Interviewer: The target is a polymerase beta nucleotidyltransferase domain-containing protein from Bacteria candidate phyla: MFSMLDRYIPQIKEVIKDFDPSLRNRYFIFGSSISKERFNDIDIGVIGANASGIRVSDLKEKIEDTTIPYFFDIIDFDSAEKSFTDYVFNNKVLWMN

The starting nanobody, numbered sequentially, is: QVQLQESGGGLVQAGGSLRLSCAASGTDFSILLMGWYRQAPGKEREFVAAIKGDGSTKYADSVKGRFTISRDNAKNTVYLQMNSLKPEDTAVYYCAVLGLYLGSSDFQDYWGQGTQVTVSS

Co-folded model of the target and the binder:
């Protein structure tokens, strides 16, 4: 079944590029089967934030300030537990860069 | 199995109001992202308004201040109150559940069949 999310991928990528112009971090959309409440938000994972000094809360503010018809949660994978990150990458993710 | 049925469309003069309803069945929508899209002839389907389970909302710039999305979780129903209607608002309006998670980063949207709104000058 076709999802409108696909139509907004370029716009999401543009927000990320404006936020992190050198693309020093890796960004990806992932799904999580941990909780039913995840159905409310699109999860974006970030790798490299510790080294780059980028604050994930700033990306959340920036993307939520758009008219993209989704709500987002930004997850710092550098500080996440290995069991969580292993679980996420045991599934398919959608890389933004 | 998710089914959505829109109602409330019709013909209205510019400056008038309409209220669209979207009844949902086949699941509990209280935690889901619900929204309205519209499509005018010859144009791509465009976003109008969205509402999260917690009541948080988003609007397209073209409808801010004129349209209000709301939900009644007890009735599994989402509403779009459209005020100060303009001929440019003429379109088929679709109700949607957007981004229903299917596992492994797969997302599924569900759509109603649409309701026609025609705004005459």
């Amino acid at each position: 079944m076709f999802s409108m999310l696909d139509r907004y991928i370029p716009q999401i990528k543009e927000v990320i590029k404006d936020f992190d112009p050198s693309l020093r971090n890796r960004y990806f959309i992932f799904g999580s089967s941990i909780s039913k409440e995840r159905f409310n938000d699109i999860d974006i994972g970030v790798i490299g934030a510790n080294a780059s000094g980028i604050r994930v809360s700033d990306l959340k503010e920036k993307i939520e300030d758009t008219t993209i018809p989704y709500f987002f949660d930004i997850i710092d994978f550098d500080s996440a537990e290995k069991s969580f990150t292993d679980y996420v990458f045991n599934n398919k993710v959608l890389w933004m860069n | 199995q998710v089914q959505l049925q829109e109602s409330g469309g019709g013909l209205v003069q510019a400056g008038g109001s309409l209220r669209l309803s979207c009844a949902a069945s086949g699941t509990d929508f209280s935690i889901l992202l619900m929204g309205w899209y519209r499509q005018a002839p010859g144009k791509e389907r465009e976003f109008v308004a969205a509402i999260k389970g917690d009541g948080s909302t988003k609007y397209a710039d073209s409808v801010k201040g004129r349209f209000t999305i709301s939900r009644d979780n007890a009735k599994n129903t989402v509403y779009l109150q459209m005020n100060s209607l303009k001929p440019e608002d003429t379109a088929v309006y679709y109700c949607a559940v957007l981004g229903l998670y299917l596992g492994s980063s797969d997302f599924q949207d569900y759509w109603g069949q649409g309701t026609q709104v025609t705004v005459s000058s």

Designer: Every structure and effect on binding here is a computational prediction, not a measurement.

Interviewer: The first variant makes S56G, T57I and K58G in the binder's CDR2. What do the old residues touch?

Designer: S56 and K58 rest on target F71, which T57 grazes. K58 also salt-bridges to target E64 and hydrogen-bonds to the I68 and Y70 backbone. Predicted binding is far weaker, with no reliable pose. Losing the lysine's many contacts is the likeliest cause.

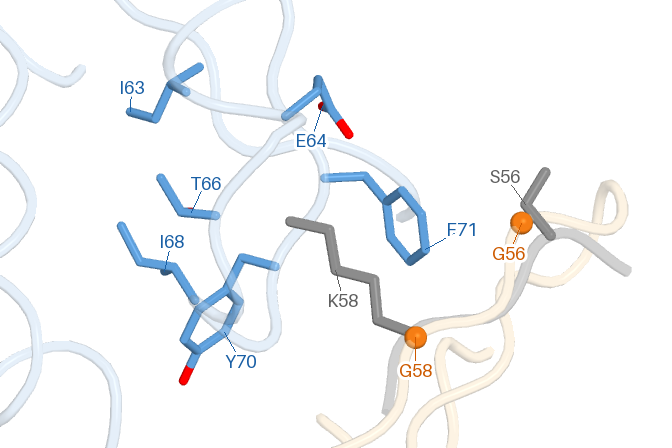
K58G and S56G overlaid on the earlier pose near target E64, I68, Y70 and F71, with old side chains gray, new ones orange and target residues blue. Dashes in these pictures mark polar contacts in a single prediction; the text follows the consensus of the predictions, so the two can differ.

Interviewer: Back to the start, then. What about I31Y in CDR1, with G53K?

Designer: I31 lies against target K36, while G53 has no lasting partner. Predicted binding is essentially unchanged, so the start remains the incumbent. The tyrosine only brushes target N40, and the lysine finds nothing.

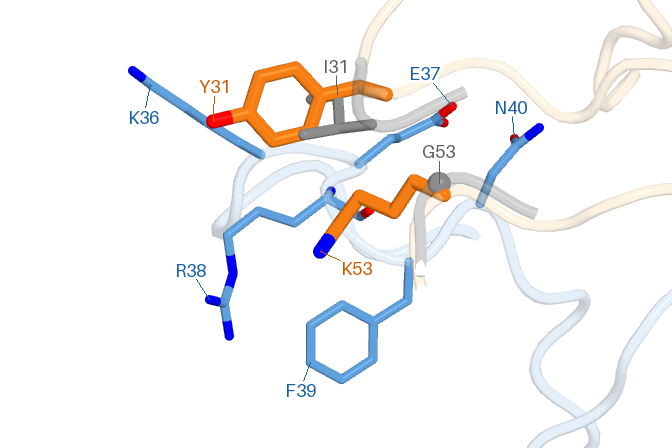
I31Y and G53K near target K36 through N40.

Interviewer: And T57A, with Q108S in CDR3?

Designer: T57 grazes target F71, and Q108 target M1. This variant is predicted to bind more tightly and becomes the incumbent. Neither new residue adds contacts, but the pose shifts: binder Y37 hydrogen-bonds to target Y8, and binder G53's backbone to target N40. The benefit may be indirect.

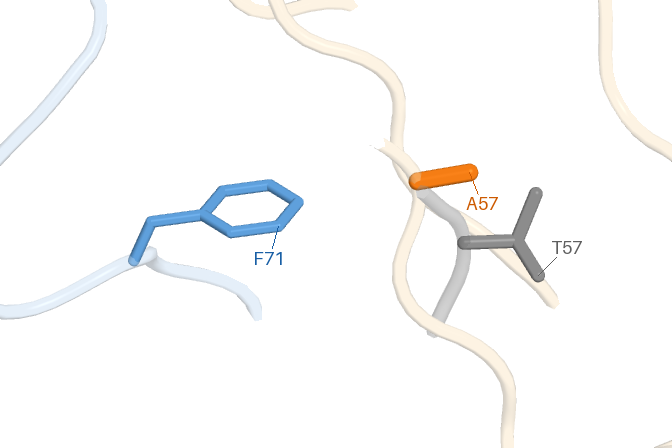
T57A beside target F71.

Interviewer: What happens with K58S, S105D and Y110W?

Designer: K58 holds its network, S105 is now free, and Y110 bonds to target F2's backbone while touching S3 and M4. Predicted binding is much weaker, and no dependable pose emerges. Serine is probably too short to replace the lysine, though Y110W may also hurt.

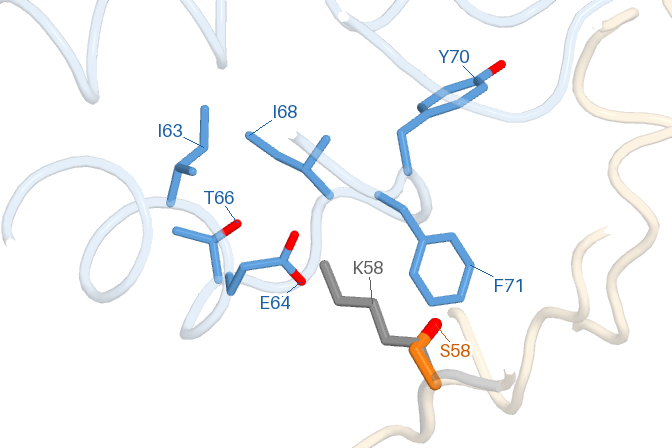
K58S overlaid on the earlier pose near target E64, I68, Y70 and F71.

Interviewer: How about A50T in CDR2, with L100F and Y101F in CDR3?

Designer: A50 skims target P69 and F71, L100 meets target R38, and Y101 touches target M1, S3, S33 and F39. Predicted binding is stronger, so all three carry forward. T50 sits against target P69 and hydrogen-bonds to its backbone, F100 reaches target L5, I42 and Y70, and F101 loses steady contact. The added hydroxyl and the ring's hydrophobic partners could both help.

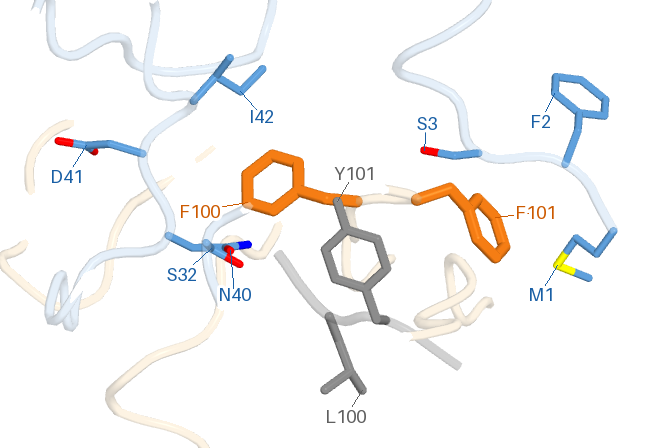
Y101F and L100F near target M1, S3, D41 and I42, with the old binder overlaid on the new pose.

Interviewer: Next, S56E and F101I?

Designer: S56 leans on target F71, and F101 is unengaged. The variant is predicted to bind more weakly and is set aside. I101 stays free, while E56 keeps the ring contact but approaches target E64, suggesting repulsion between the acids.

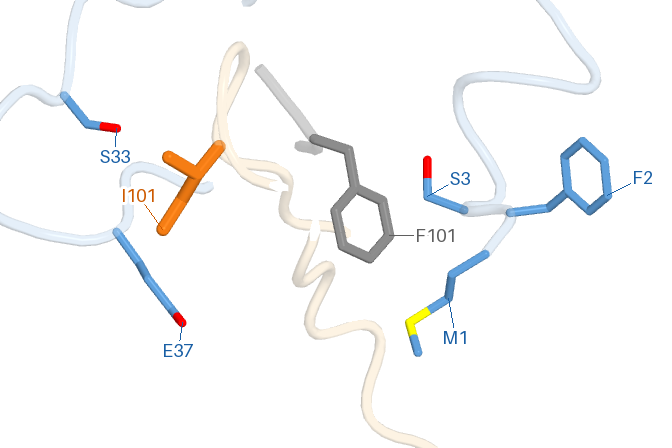
F101I near target M1, F2, S3 and S33.

Interviewer: What of A57S, F100E and F101Y?

Designer: A57 grazes target F71, F100 covers target L5, I42 and Y70, and F101 is free. Predicted binding is weaker. Y101 picks up target L5, but E100 merely skims target S32, N40 and D41. Trading hydrophobic contact for an acid near an aspartate probably costs more than the tyrosine returns.

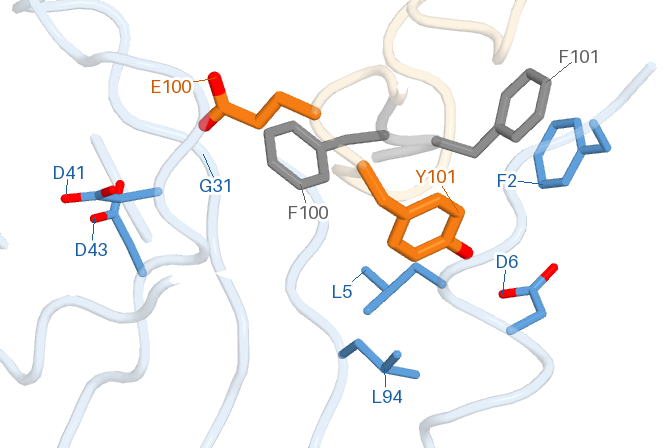
F101Y and F100E near target L5, D41 and D43.

Interviewer: And K52E with A57W, both in CDR2?

Designer: K52 salt-bridges to target D41 and lies on F71, which A57 brushes. This is predicted to bind far more weakly, without a credible pose. Charge reversal would turn attraction to D41 into repulsion, and tryptophan's bulk may add trouble.

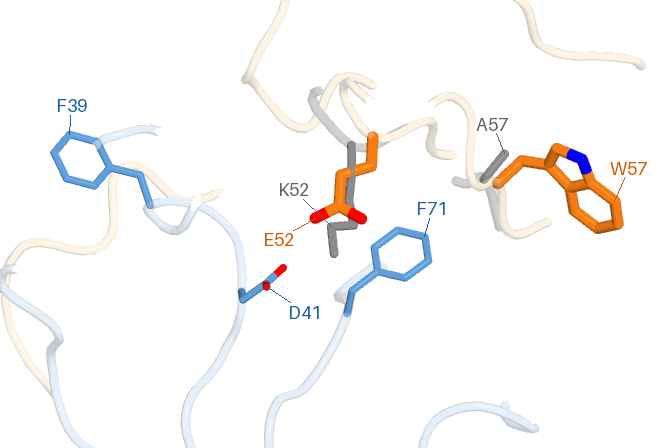
K52E and A57W near target F39, D41 and F71.

Interviewer: Suppose K58S comes with F101I and S108I?

Designer: K58 bonds to the target's I68 and Y70 backbone and rests on P69 and F71. F101 is free, and S108 grazes target M1. Predicted binding is much weaker, with the pose unresolved. Three different combinations removing K58 now share this result, strongly implicating its loss.

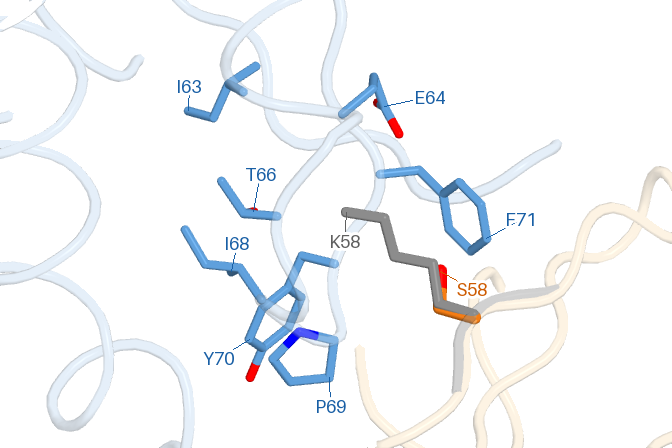
K58S overlaid on the earlier pose near target I68 through F71.

Interviewer: What about S30V, T50S and L98K, one in each CDR?

Designer: S30 has no partner, T50 holds target P69, and L98 touches target M4 and Y70. Predicted binding is far weaker, and placement becomes uncertain. Lysine may bring an unpaired charge into hydrophobic surroundings, while serine keeps threonine's hydroxyl but lacks its methyl.

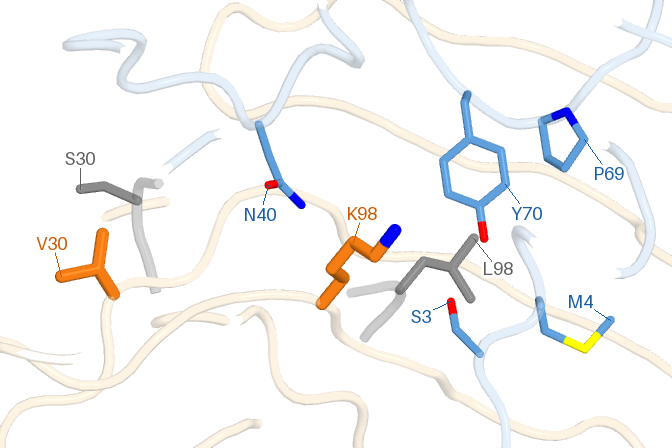
L98K and S30V overlaid on the earlier pose near target M4, N40 and Y70.

Interviewer: Then K52I, A57S and D109I?

Designer: K52 pairs with target D41, and both it and A57 touch target F71. D109 contacts target S3 and M4, bonding to M4's backbone. The variant is predicted to bind much more weakly, with no trustworthy pose. Isoleucine side chains can make neither polar link, so either loss could explain it.

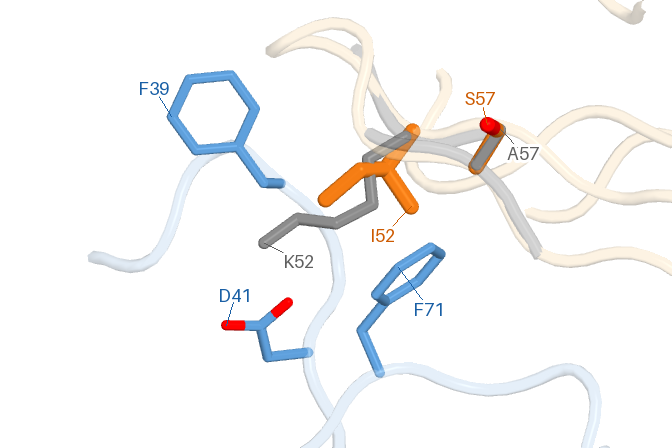
K52I and A57S overlaid on the earlier pose near target D41 and F71.

Interviewer: How do A57G, K58R and S105T fare?

Designer: A57 skims target F71, K58 grips the target's I68–F71 stretch, and S105 is free. Predicted binding is weaker. Arginine retains a pose and even adds bonds to the target's E64 and T66 backbone, so its contacts don't explain the decline. Glycine at 57 might loosen the loop.

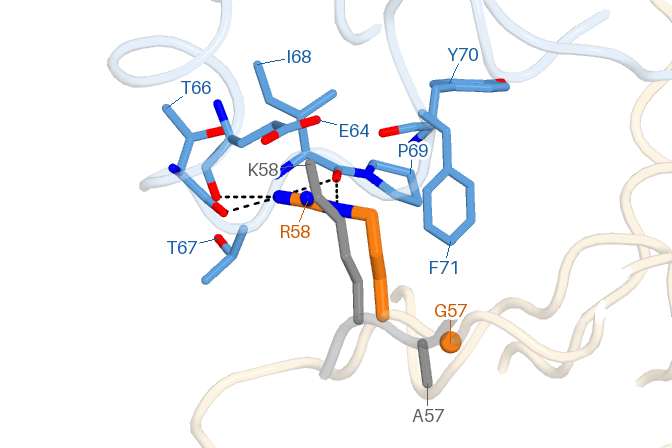
K58R and A57G near target E64, T66 and I68 through F71.

Interviewer: And G53R, Y59N and S108H?

Designer: G53 has no steady partner, Y59 brushes target T67, and S108 target M1. This is predicted to bind more weakly. The replacements make glancing contact at most, while binder I31 leaves target R38 and binder L98 leaves target M4. No single cause stands out.

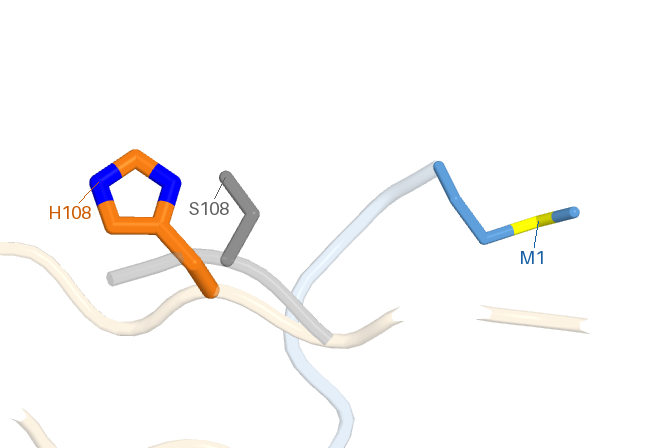
S108H beside target M1.

Interviewer: What do I31W and F100Y do?

Designer: I31 rests on target R38, and F100 on target L5, I42 and Y70. Predicted binding is about the same, so the incumbent stays. W31 just grazes target N40. Y100 keeps target L5 and I42, meets D41 and hydrogen-bonds to D43, suggesting either ring fits.

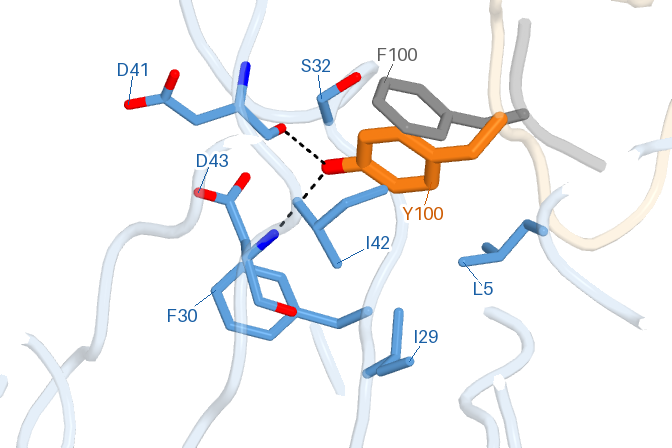
F100Y near target L5, D41, I42 and D43.

Interviewer: How about L33R in CDR1, with T50A?

Designer: L33 lies against target Y70 and F71, and T50 bonds to target P69. Predicted binding is far weaker, with no convincing pose. Earlier designs held a pose with A50, so I suspect the long, charged arginine fits that aromatic patch poorly.

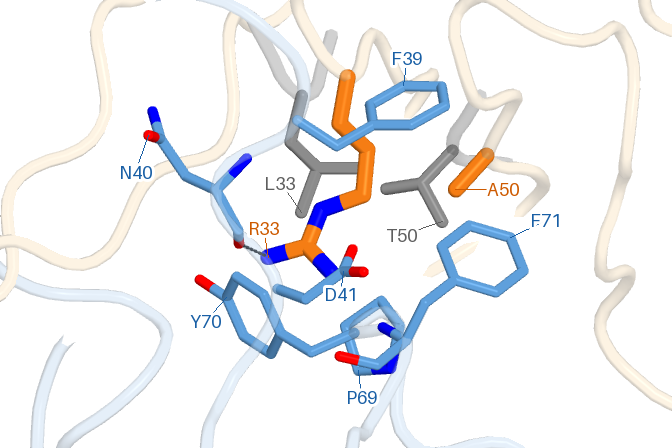
L33R and T50A near target P69, Y70 and F71.

Interviewer: What about G99A, S105G and S108Q, all in CDR3?

Designer: G99 grazes target S3, S105 is free, and S108 grazes target M1. Predicted binding is stronger, making this the incumbent. The pose shifts, and A99 meets target Y70 as binder L98 leaves it. G105 skims target K92, while the restored Q108 lies against target F2 and bonds to its backbone. The loop probably seats better as a whole.

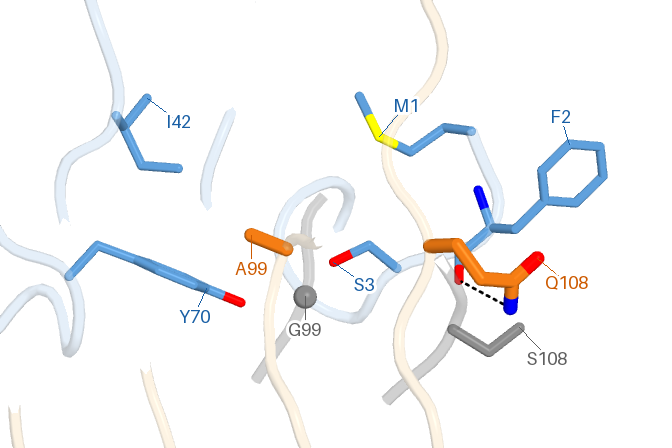
G99A and S108Q near target F2, S3 and Y70.

Interviewer: And I31L, G103D and G105Y?

Designer: I31 now touches target F39, and its backbone bonds to target N40. G103 brushes target N91, and G105 target K92. The variant is predicted to bind more weakly. Y105 reaches target K92 and L94, but D103 finds nothing, L31 makes only glancing contacts, and binder F107 loses target M1 and F2. Those losses may outweigh the tyrosine's gain.

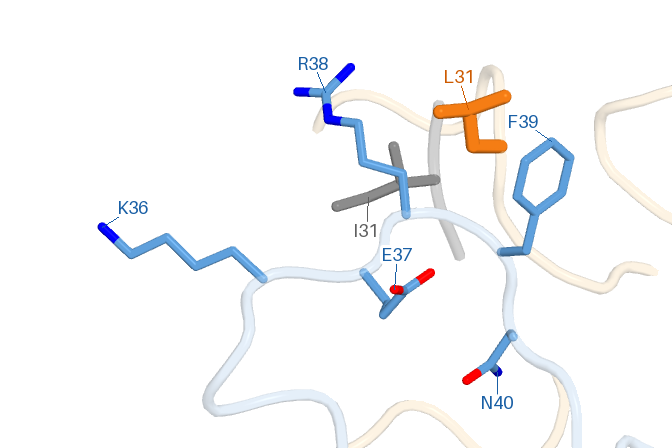
I31L near target R38, F39 and N40.

Interviewer: Which design is best overall?

Designer: The one carrying A50T, T57A, G99A, L100F, Y101F and S105G. It is predicted to bind far more tightly than the start, with moderate confidence in its interface: QVQLQESGGGLVQAGGSLRLSCAASGTDFSILLMGWYRQAPGKEREFVATIKGDGSAKYADSVKGRFTISRDNAKNTVYLQMNSLKPEDTAVYYCAVLAFFLGSGDFQDYWGQGTQVTVSS

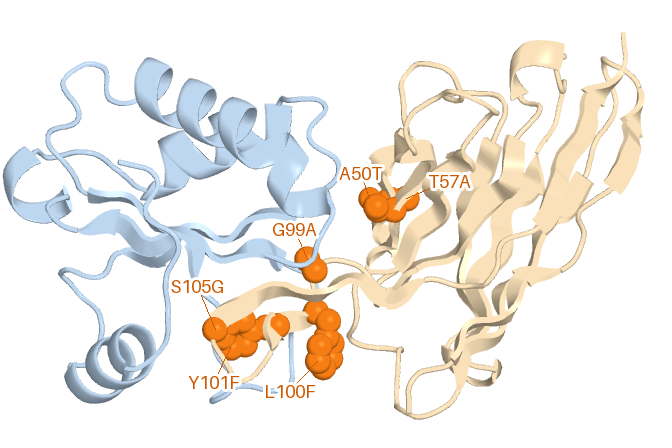
The final complex, target pale blue and binder pale orange, with side chains that differ from the start as orange spheres.

Interviewer: What does this target want from a binder?

Designer: Swaps came in groups, so individual credit is inferred. The predictions favor binder lysines at 52, pairing with target D41, and at 58, reaching target E64 and the I68 and Y70 backbone. They favor close nonpolar contact with target P69, Y70 and F71 from binder L33, F47, A99 and T50, whose hydroxyl adds a hydrogen bond.

At the target's N-terminus, they favor hydrophobic binder F107, Y37 and W111, with Q108 and D109 supplying hydrogen bonds. An aromatic at binder 100 appears in the better designs, though it lacks steady contact in the final pose.

The predictions argue against replacing either lysine, putting acids at binder 56 or 100 near the target's own, or placing positive charge at binder 33 or 98.